Interviewer: A phenylalanine sits in a loop of the target, beside a site built mostly from helices. What protein are we looking at?

Designer: A bacterial four helix bundle protein, or possibly one domain of it, paired with a 65-residue minibinder. Every structure and outcome here is a computational prediction, and none comes from an assay.

Interviewer: The target sequence is: MSEKENNRENNQKKFDLQDRLIDYAVRIIKVAEQLPETKAGKHISSQILKSGTSPAPNYGEAQSAESRADFIHKLKIALKELRETEVWLKIIVKAKLIQPSSKLSPLLKETDELISILFKSIDTAKKKNER

The starting binder is: MESDKEQLIFDRVFLQVFSGASLEEAFELIWSQLRKRGDKSFTEEKLRAIVKEVENDPDIKKHRQ

Predicted complex (target, then binder):
Amino acid sequence: MSEKENNRENNQKKFDLQDRLIDYAVRIIKVAEQLPETKAGKHISSQILKSGTSPAPNYGEAQSAESRADFIHKLKIALKELRETEVWLKIIVKAKLIQPSSKLSPLLKETDELISILFKSIDTAKKKNER
Amino acid sequence: MESDKEQLIFDRVFLQVFSGASLEEAFELIWSQLRKRGDKSFTEEKLRAIVKEVENDPDIKKHRQ
């Protein structure tokens, strides 16, 4: 039986949301590179590169925040950029700019998961503030 | 009645655990970040107490099941 050995935790294999967001940004760059060289493809490529790569550095600034207000603010910026990126991905799907459209399903799912994670963390931070 | 800084550290640990880190991974990441910044306002024991509060948070318990 070969359970995939997982495991030897080492260090750079530990979970880190910063790395997850950097990986997300790389996946967005790959999507932008696959868009057609048309006016619409170039426009959307420029927009999604900005919105899809900014969550990682905004989360990095949240990790350095010295107040809860600054932490929440930086997470809200990252969340807003993820929501914008989701819209661009949906536009790419509906306009059939990358085919087959199912190639984007994993990235759309990851986008939705990241939105949920950031939303819950902001919500929890606001709730502890309300006593 | 936690201080604002304690609440901030709680929120940072919460985010790591809710996004998939183990409790020990979250501790090590936050401890390493505090040490890299020269922030000596938290002892190891205090950070472990905060991680324990996150472990006991109802949303974390539900998420980790």

How do they meet?

Designer: Binder helix 1 supplies most of the contacts, lying across target L17, Y59, R68, F71 and the stretch from I117 to K128. A binder loop and helix 2 meet that phenylalanine, target F15, while helix 4 reaches target K120.

Interviewer: Take E6I. Binder E6 is in helix 1 and has no steady contact with the target.

Designer: The variant scores level with the starting design, which remains the incumbent. I6 makes no steady contact either, although binder Q7 now touches target K128. The position probably lies too far from the interface to matter much.

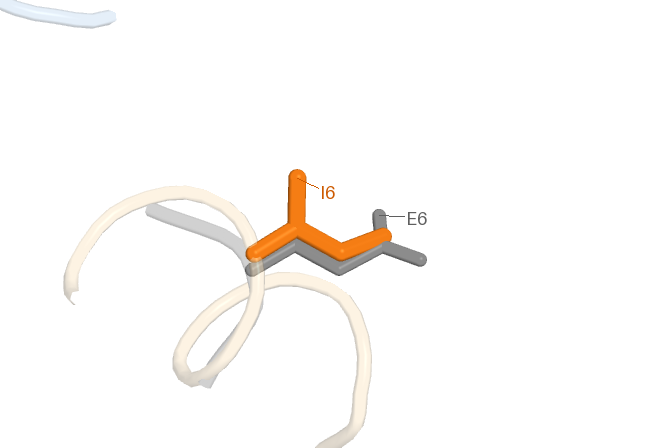
Mutation E6I has no target residue near enough to draw; close-ups show old side chains in gray, new ones in orange and target residues in blue. Dashes in these pictures mark polar contacts in a single prediction; the text counts only contacts that most of the models share.

Interviewer: What about F18Y? The binder's F18, in helix 1, rests against target I117 and K120.

Designer: Predicted affinity rises, and this variant becomes the incumbent. Y18 keeps the same partners, so the contacts don't explain the gain. A ring with a polar tip may suit a surface that mixes hydrocarbon with a lysine's charge.

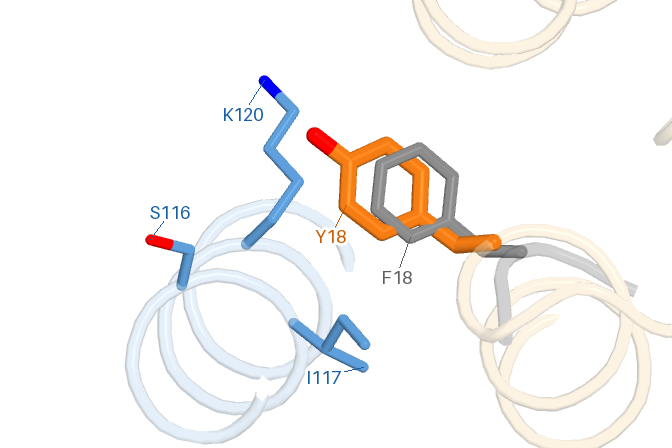
Mutation F18Y, with target S116, I117 and K120.

Interviewer: In binder helix 4, D59 lies against target K120 and forms a salt bridge with it. What does D59Q do?

Designer: It scores below the incumbent. Q59 hydrogen bonds to K120, but the charge pairing is gone, as are the contacts of binder E2 with target K128 and binder L29 with target D16. The lysine seems to prefer an acidic partner.

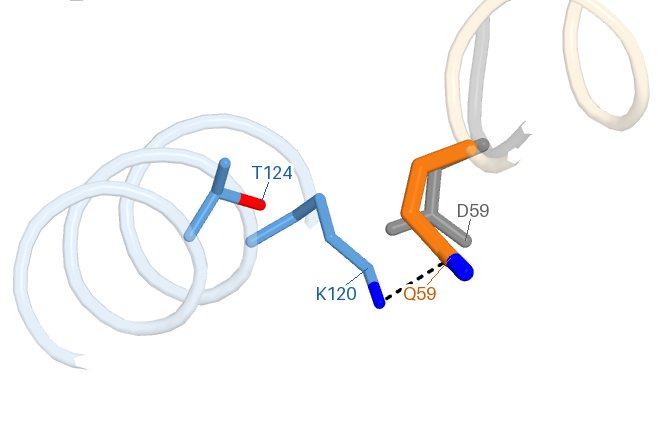
Mutation D59Q, with target K120 and T124.

Interviewer: E28S changes a glutamate in binder helix 2 that forms a salt bridge with target K14.

Designer: Predicted affinity falls. The short, neutral serine finds no steady partner, and the bridge from binder E2 to target K128 also disappears. Losing the charge opposite K14 is the most direct explanation.

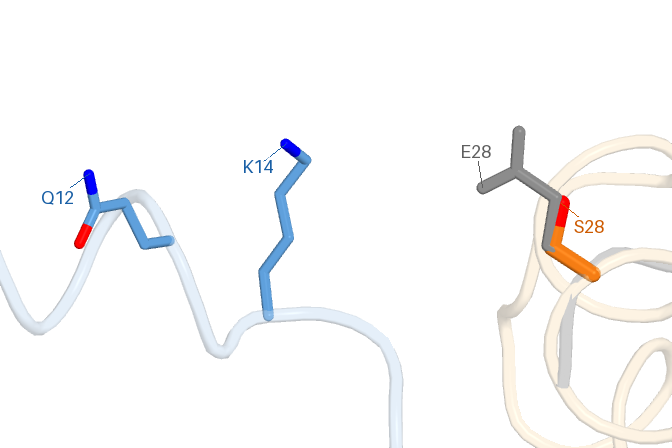
Mutation E28S, with target Q12 and K14.

Interviewer: Next door, binder L29 touches target D16. How does L29I fare?

Designer: This variant scores above the incumbent and replaces it, so we carry F18Y+L29I forward. I29 still touches D16, and binder Q16 gains a hydrogen bond to that aspartate. The different branching may let the target loop settle closer. The E2 bridge is lost here too, which suggests it is dispensable.

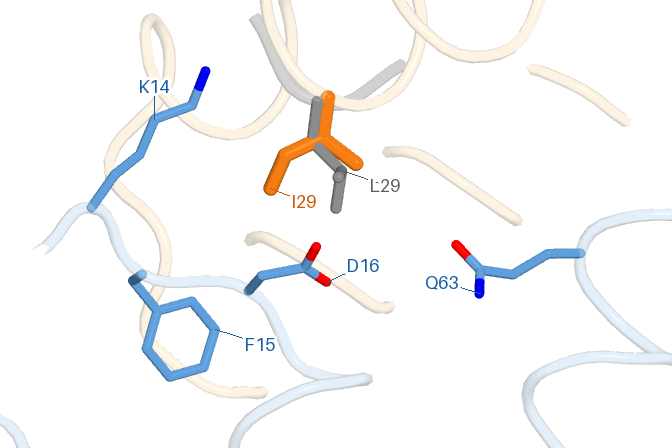
Mutation L29I, with target K14, F15, D16 and Q63.

Interviewer: K46E reverses a charge in binder helix 3, where K46 has no steady target contact.

Designer: Predicted affinity is essentially unchanged, and the incumbent stays. E46 has no lasting partner either, so the target probably feels little of the reversal.

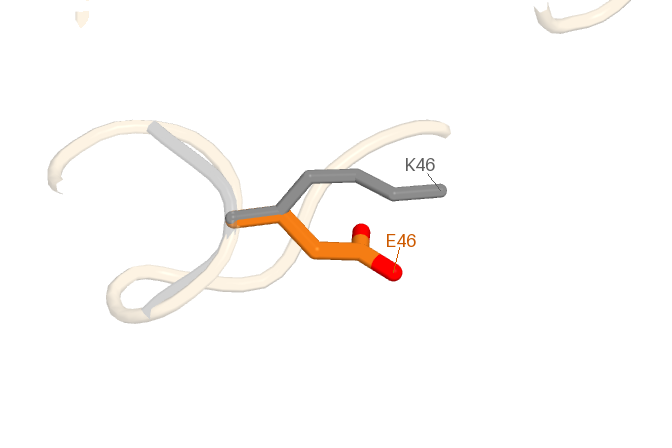
Mutation K46E, with no target residue near enough to draw.

Interviewer: Consider S19L, in binder helix 1. The serine sits against target F15, L17 and I117, and its backbone hydrogen bonds to target R20.

Designer: Predicted affinity falls sharply. The variant has no reliable modelled placement, so I can't describe new contacts. Hydrophobic neighbours might seem to invite leucine, but there may only be room for a small side chain.

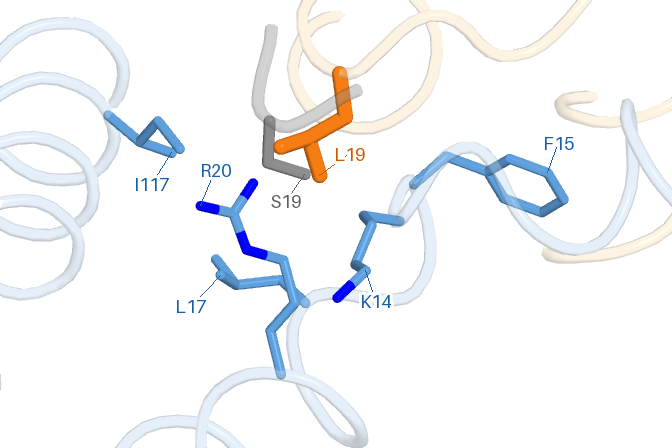
Mutation S19L, with target K14, F15, L17, R20 and I117.

Interviewer: And D11Y? Binder D11, in helix 1, forms a salt bridge with target R68 and touches target F71 and A125.

Designer: That scores below the incumbent. Y11 hydrogen bonds to R68 and lies against it, along with target F71, A125 and K128. Meanwhile, binder Q7 stops packing against R68, and binder R12 shifts from F71 toward target Q63. The broader contact apparently fails to repay the lost charge pair and the disturbed neighbours.

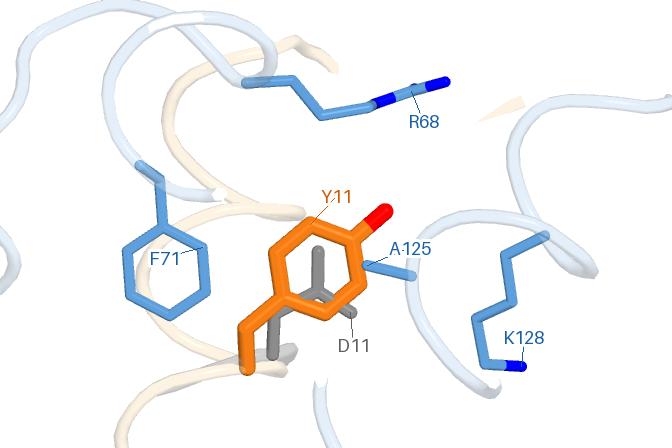
Mutation D11Y, with target R68, F71, A125 and K128.

Interviewer: Binder F14, a turn further along, covers target K120, S121 and T124. What happens with F14N?

Designer: There is a large fall in predicted affinity. N14 only grazes T124. Binder Y18 picks up contacts with target S121 and T124, but binder R12 loses its hold on target F71 and the Q63 backbone. Even these polar target residues offer carbon surface, which a broad ring probably covers much better than a small amide.

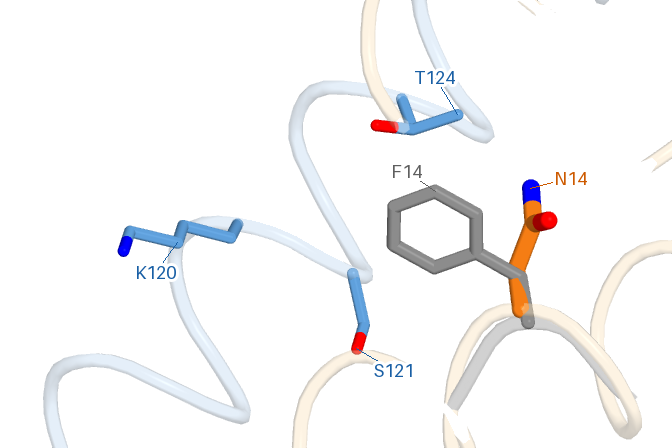
Mutation F14N, with target K120, S121 and T124.

Interviewer: A21F is in the binder loop after helix 1, where the alanine touches target F15.

Designer: The variant scores far below the incumbent, and no trustworthy arrangement of the complex emerges. Two phenyl rings can pack well, but this spot is probably too cramped for the added one.

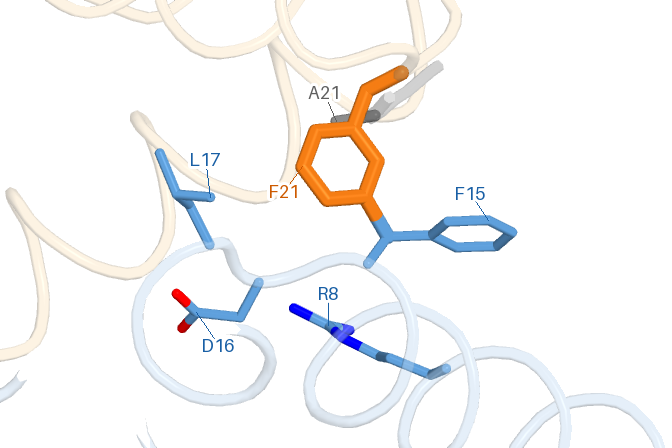
Mutation A21F, with target R8, F15, D16 and L17.

Interviewer: Binder Q16, in helix 1, hydrogen bonds to target D16, Y59 and the backbone of L17. What comes of Q16P?

Designer: Predicted affinity falls steeply, and the binder's position becomes uncertain. Proline cannot supply those side-chain hydrogen bonds, and it also tends to disrupt helices. Either could be responsible, and this mutation doesn't separate them.

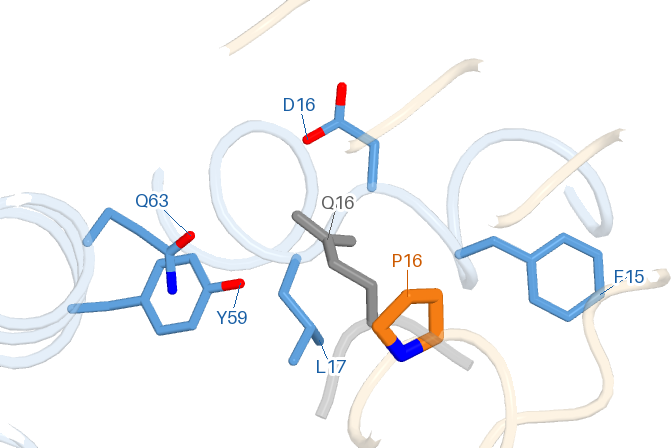
Mutation Q16P, with target F15, D16, L17, Y59 and Q63.

Interviewer: How about L15Q? The binder's L15 reaches from helix 1 in among target L17, Y59, L75 and S121.

Designer: It scores below the incumbent. Q15 hydrogen bonds to target Q63 and S121 and touches target F71, but gives up L17, Y59 and L75. The pocket is largely hydrophobic, so the new bonds probably don't make up for the leucine's packing.

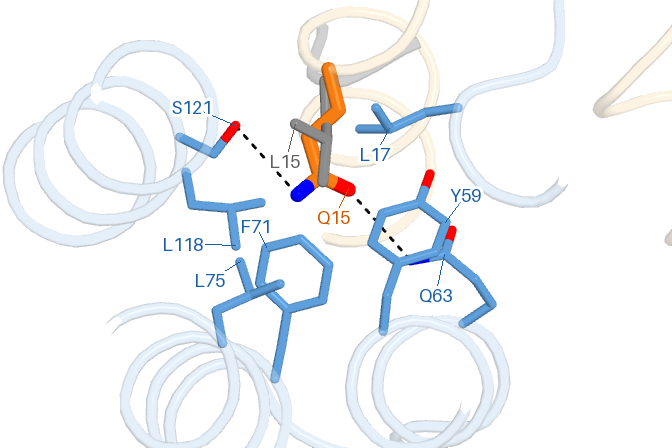
Mutation L15Q, with target L17, Y59, Q63, F71, L75, L118 and S121.

Interviewer: I29W returns to binder helix 2, where the isoleucine touches target D16.

Designer: Predicted affinity falls a long way. W29 contacts target Q63 instead and hydrogen bonds to it. Binder Q16 loses its bonds to target D16 and the L17 backbone, and binder S19 loses its bond to target R20. The bulky ring seems to unsettle the network that isoleucine supports better than leucine does.

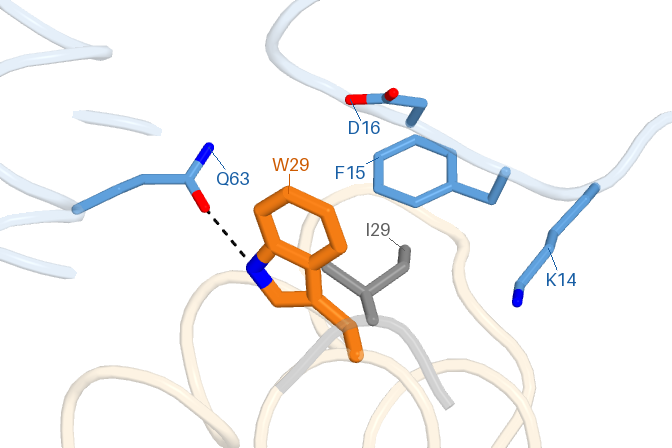
Mutation I29W, with target K14, F15, D16 and Q63.

Interviewer: Binder L8, early in helix 1, nestles against target E66, S67, R68 and F71. What does L8F give?

Designer: A variant that scores well below the incumbent, by a wide margin. F8 trades E66 for target A65, and binder R37 gains a hydrogen bond to the A65 backbone, while binder D11 loses contact with F71. These modest changes don't explain so large a drop, though the rigid ring may fit the corner poorly.

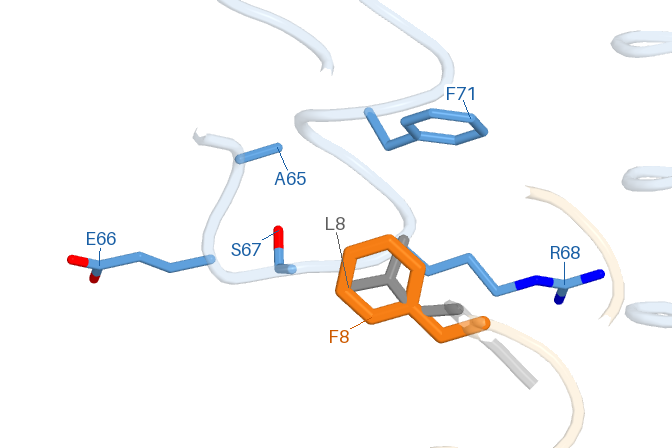
Mutation L8F, with target A65, E66, S67, R68 and F71.

Interviewer: Beside it, binder Q7 lies against target R68 and hydrogen bonds to it. What about Q7R?

Designer: The two designs score about equally, so the incumbent is kept. R7 puts a positive charge near R68, but also touches target K128 and hydrogen bonds to its backbone. Those new contacts may offset the repulsion.

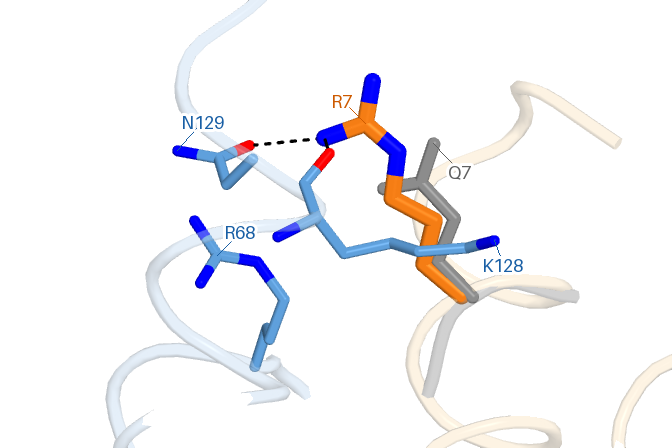
Mutation Q7R, with target R68, K128 and N129.

Interviewer: A21V revisits the binder's loop alanine and its contact with target F15.

Designer: Predicted affinity falls heavily. V21 still touches F15, but binder E25 loses its contact with target K14 and its hydrogen bond to the F15 backbone. Binder Q16 also lets go of the target L17 backbone. Taken with A21F, this suggests that even a little extra bulk displaces the target loop.

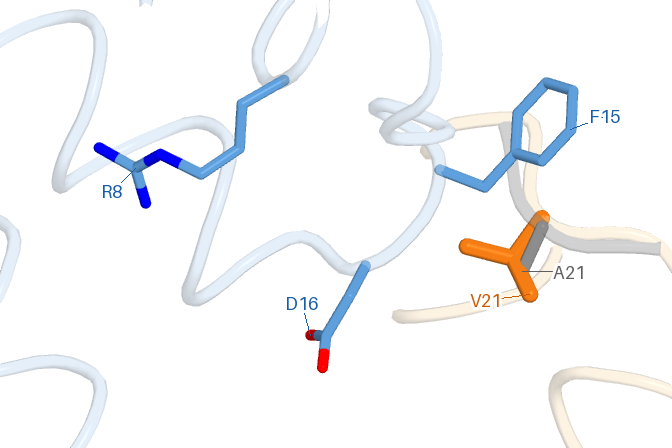
Mutation A21V, with target R8, F15 and D16.

Interviewer: L15Y puts an aromatic ring where the binder's leucine meets target L17, Y59, L75 and S121.

Designer: This one scores far below the incumbent, with no dependable binding geometry. Tyrosine is probably too large, and its hydroxyl may be awkward to bury. Together with L15Q, it points to a pocket that selects for both size and nonpolar character.

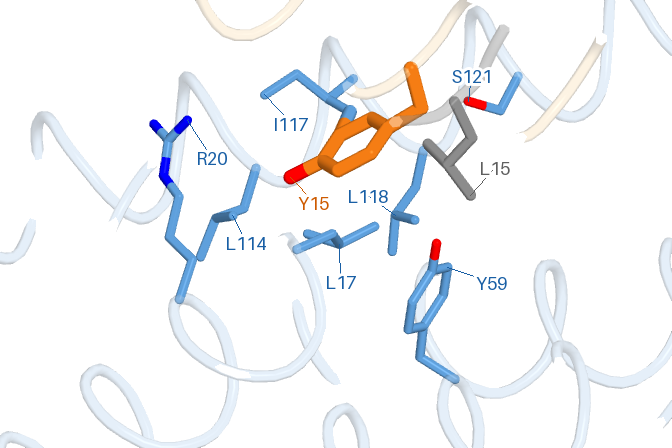
Mutation L15Y, with target L17, R20, Y59, L114, I117, L118 and S121.

Interviewer: And F10L? Binder F10, in helix 1, only brushes target T124.

Designer: Predicted affinity falls markedly. L10 has no steady target contact. Binder F14 moves from target K120 and S121 to K128, binder Y18 gains target S121 and T124, and binder L15 loses target L75. F10's own contact can hardly explain the large loss, so its ring may help hold the binder's interface residues in position.

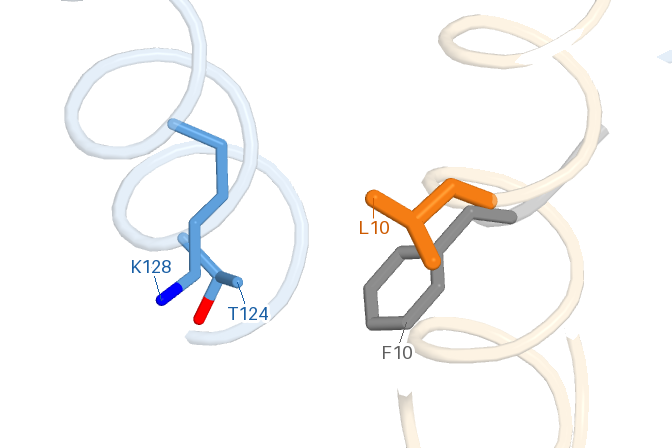
Mutation F10L, with target T124 and K128.

Interviewer: Which design comes out best overall?

Designer: The one carrying F18Y+L29I. It scores far above the start, and its interface is predicted with confidence. Its sequence is: MESDKEQLIFDRVFLQVYSGASLEEAFEIIWSQLRKRGDKSFTEEKLRAIVKEVENDPDIKKHRQ

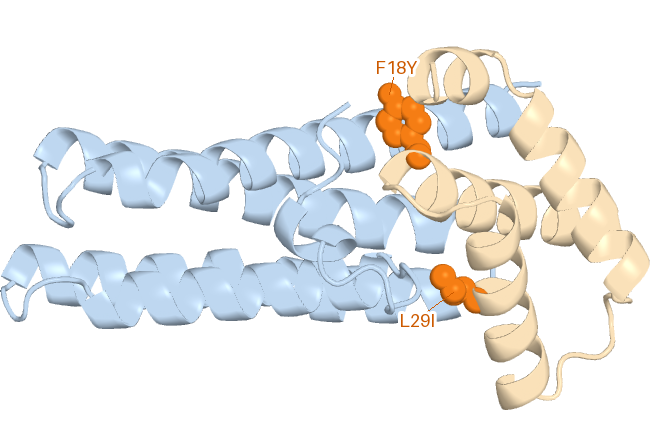
The final complex, with the target in pale blue, the binder in pale orange and the side chains changed by F18Y+L29I as orange spheres.

Interviewer: So what does this target want from a binder?

Designer: The predictions favor a closely fitted hydrophobic face on helix 1. That means leucine at binder position 8 against target F71, leucine at 15 in the pocket of target L17, Y59 and L75, and phenylalanine at 14 over target K120 to T124. Tyrosine is preferred at 18 beside target I117, and phenylalanine at 10 despite its slight contact.

Near the target's F15 loop, they favor small residues, binder S19 and A21, with Q16 supplying hydrogen bonds and I29 lying against target D16. Around the edges they favor acids facing the target's basic residues: binder D11 opposite R68, E28 opposite K14 and D59 opposite K120. Binder positions 6, 7 and 46 tolerate the substitutions tried.

The changes to avoid, by these predictions, are extra bulk at binder positions 8, 15, 19, 21 and 29, polar replacements at 14 and 15, proline at 16, and removal of those acidic charges.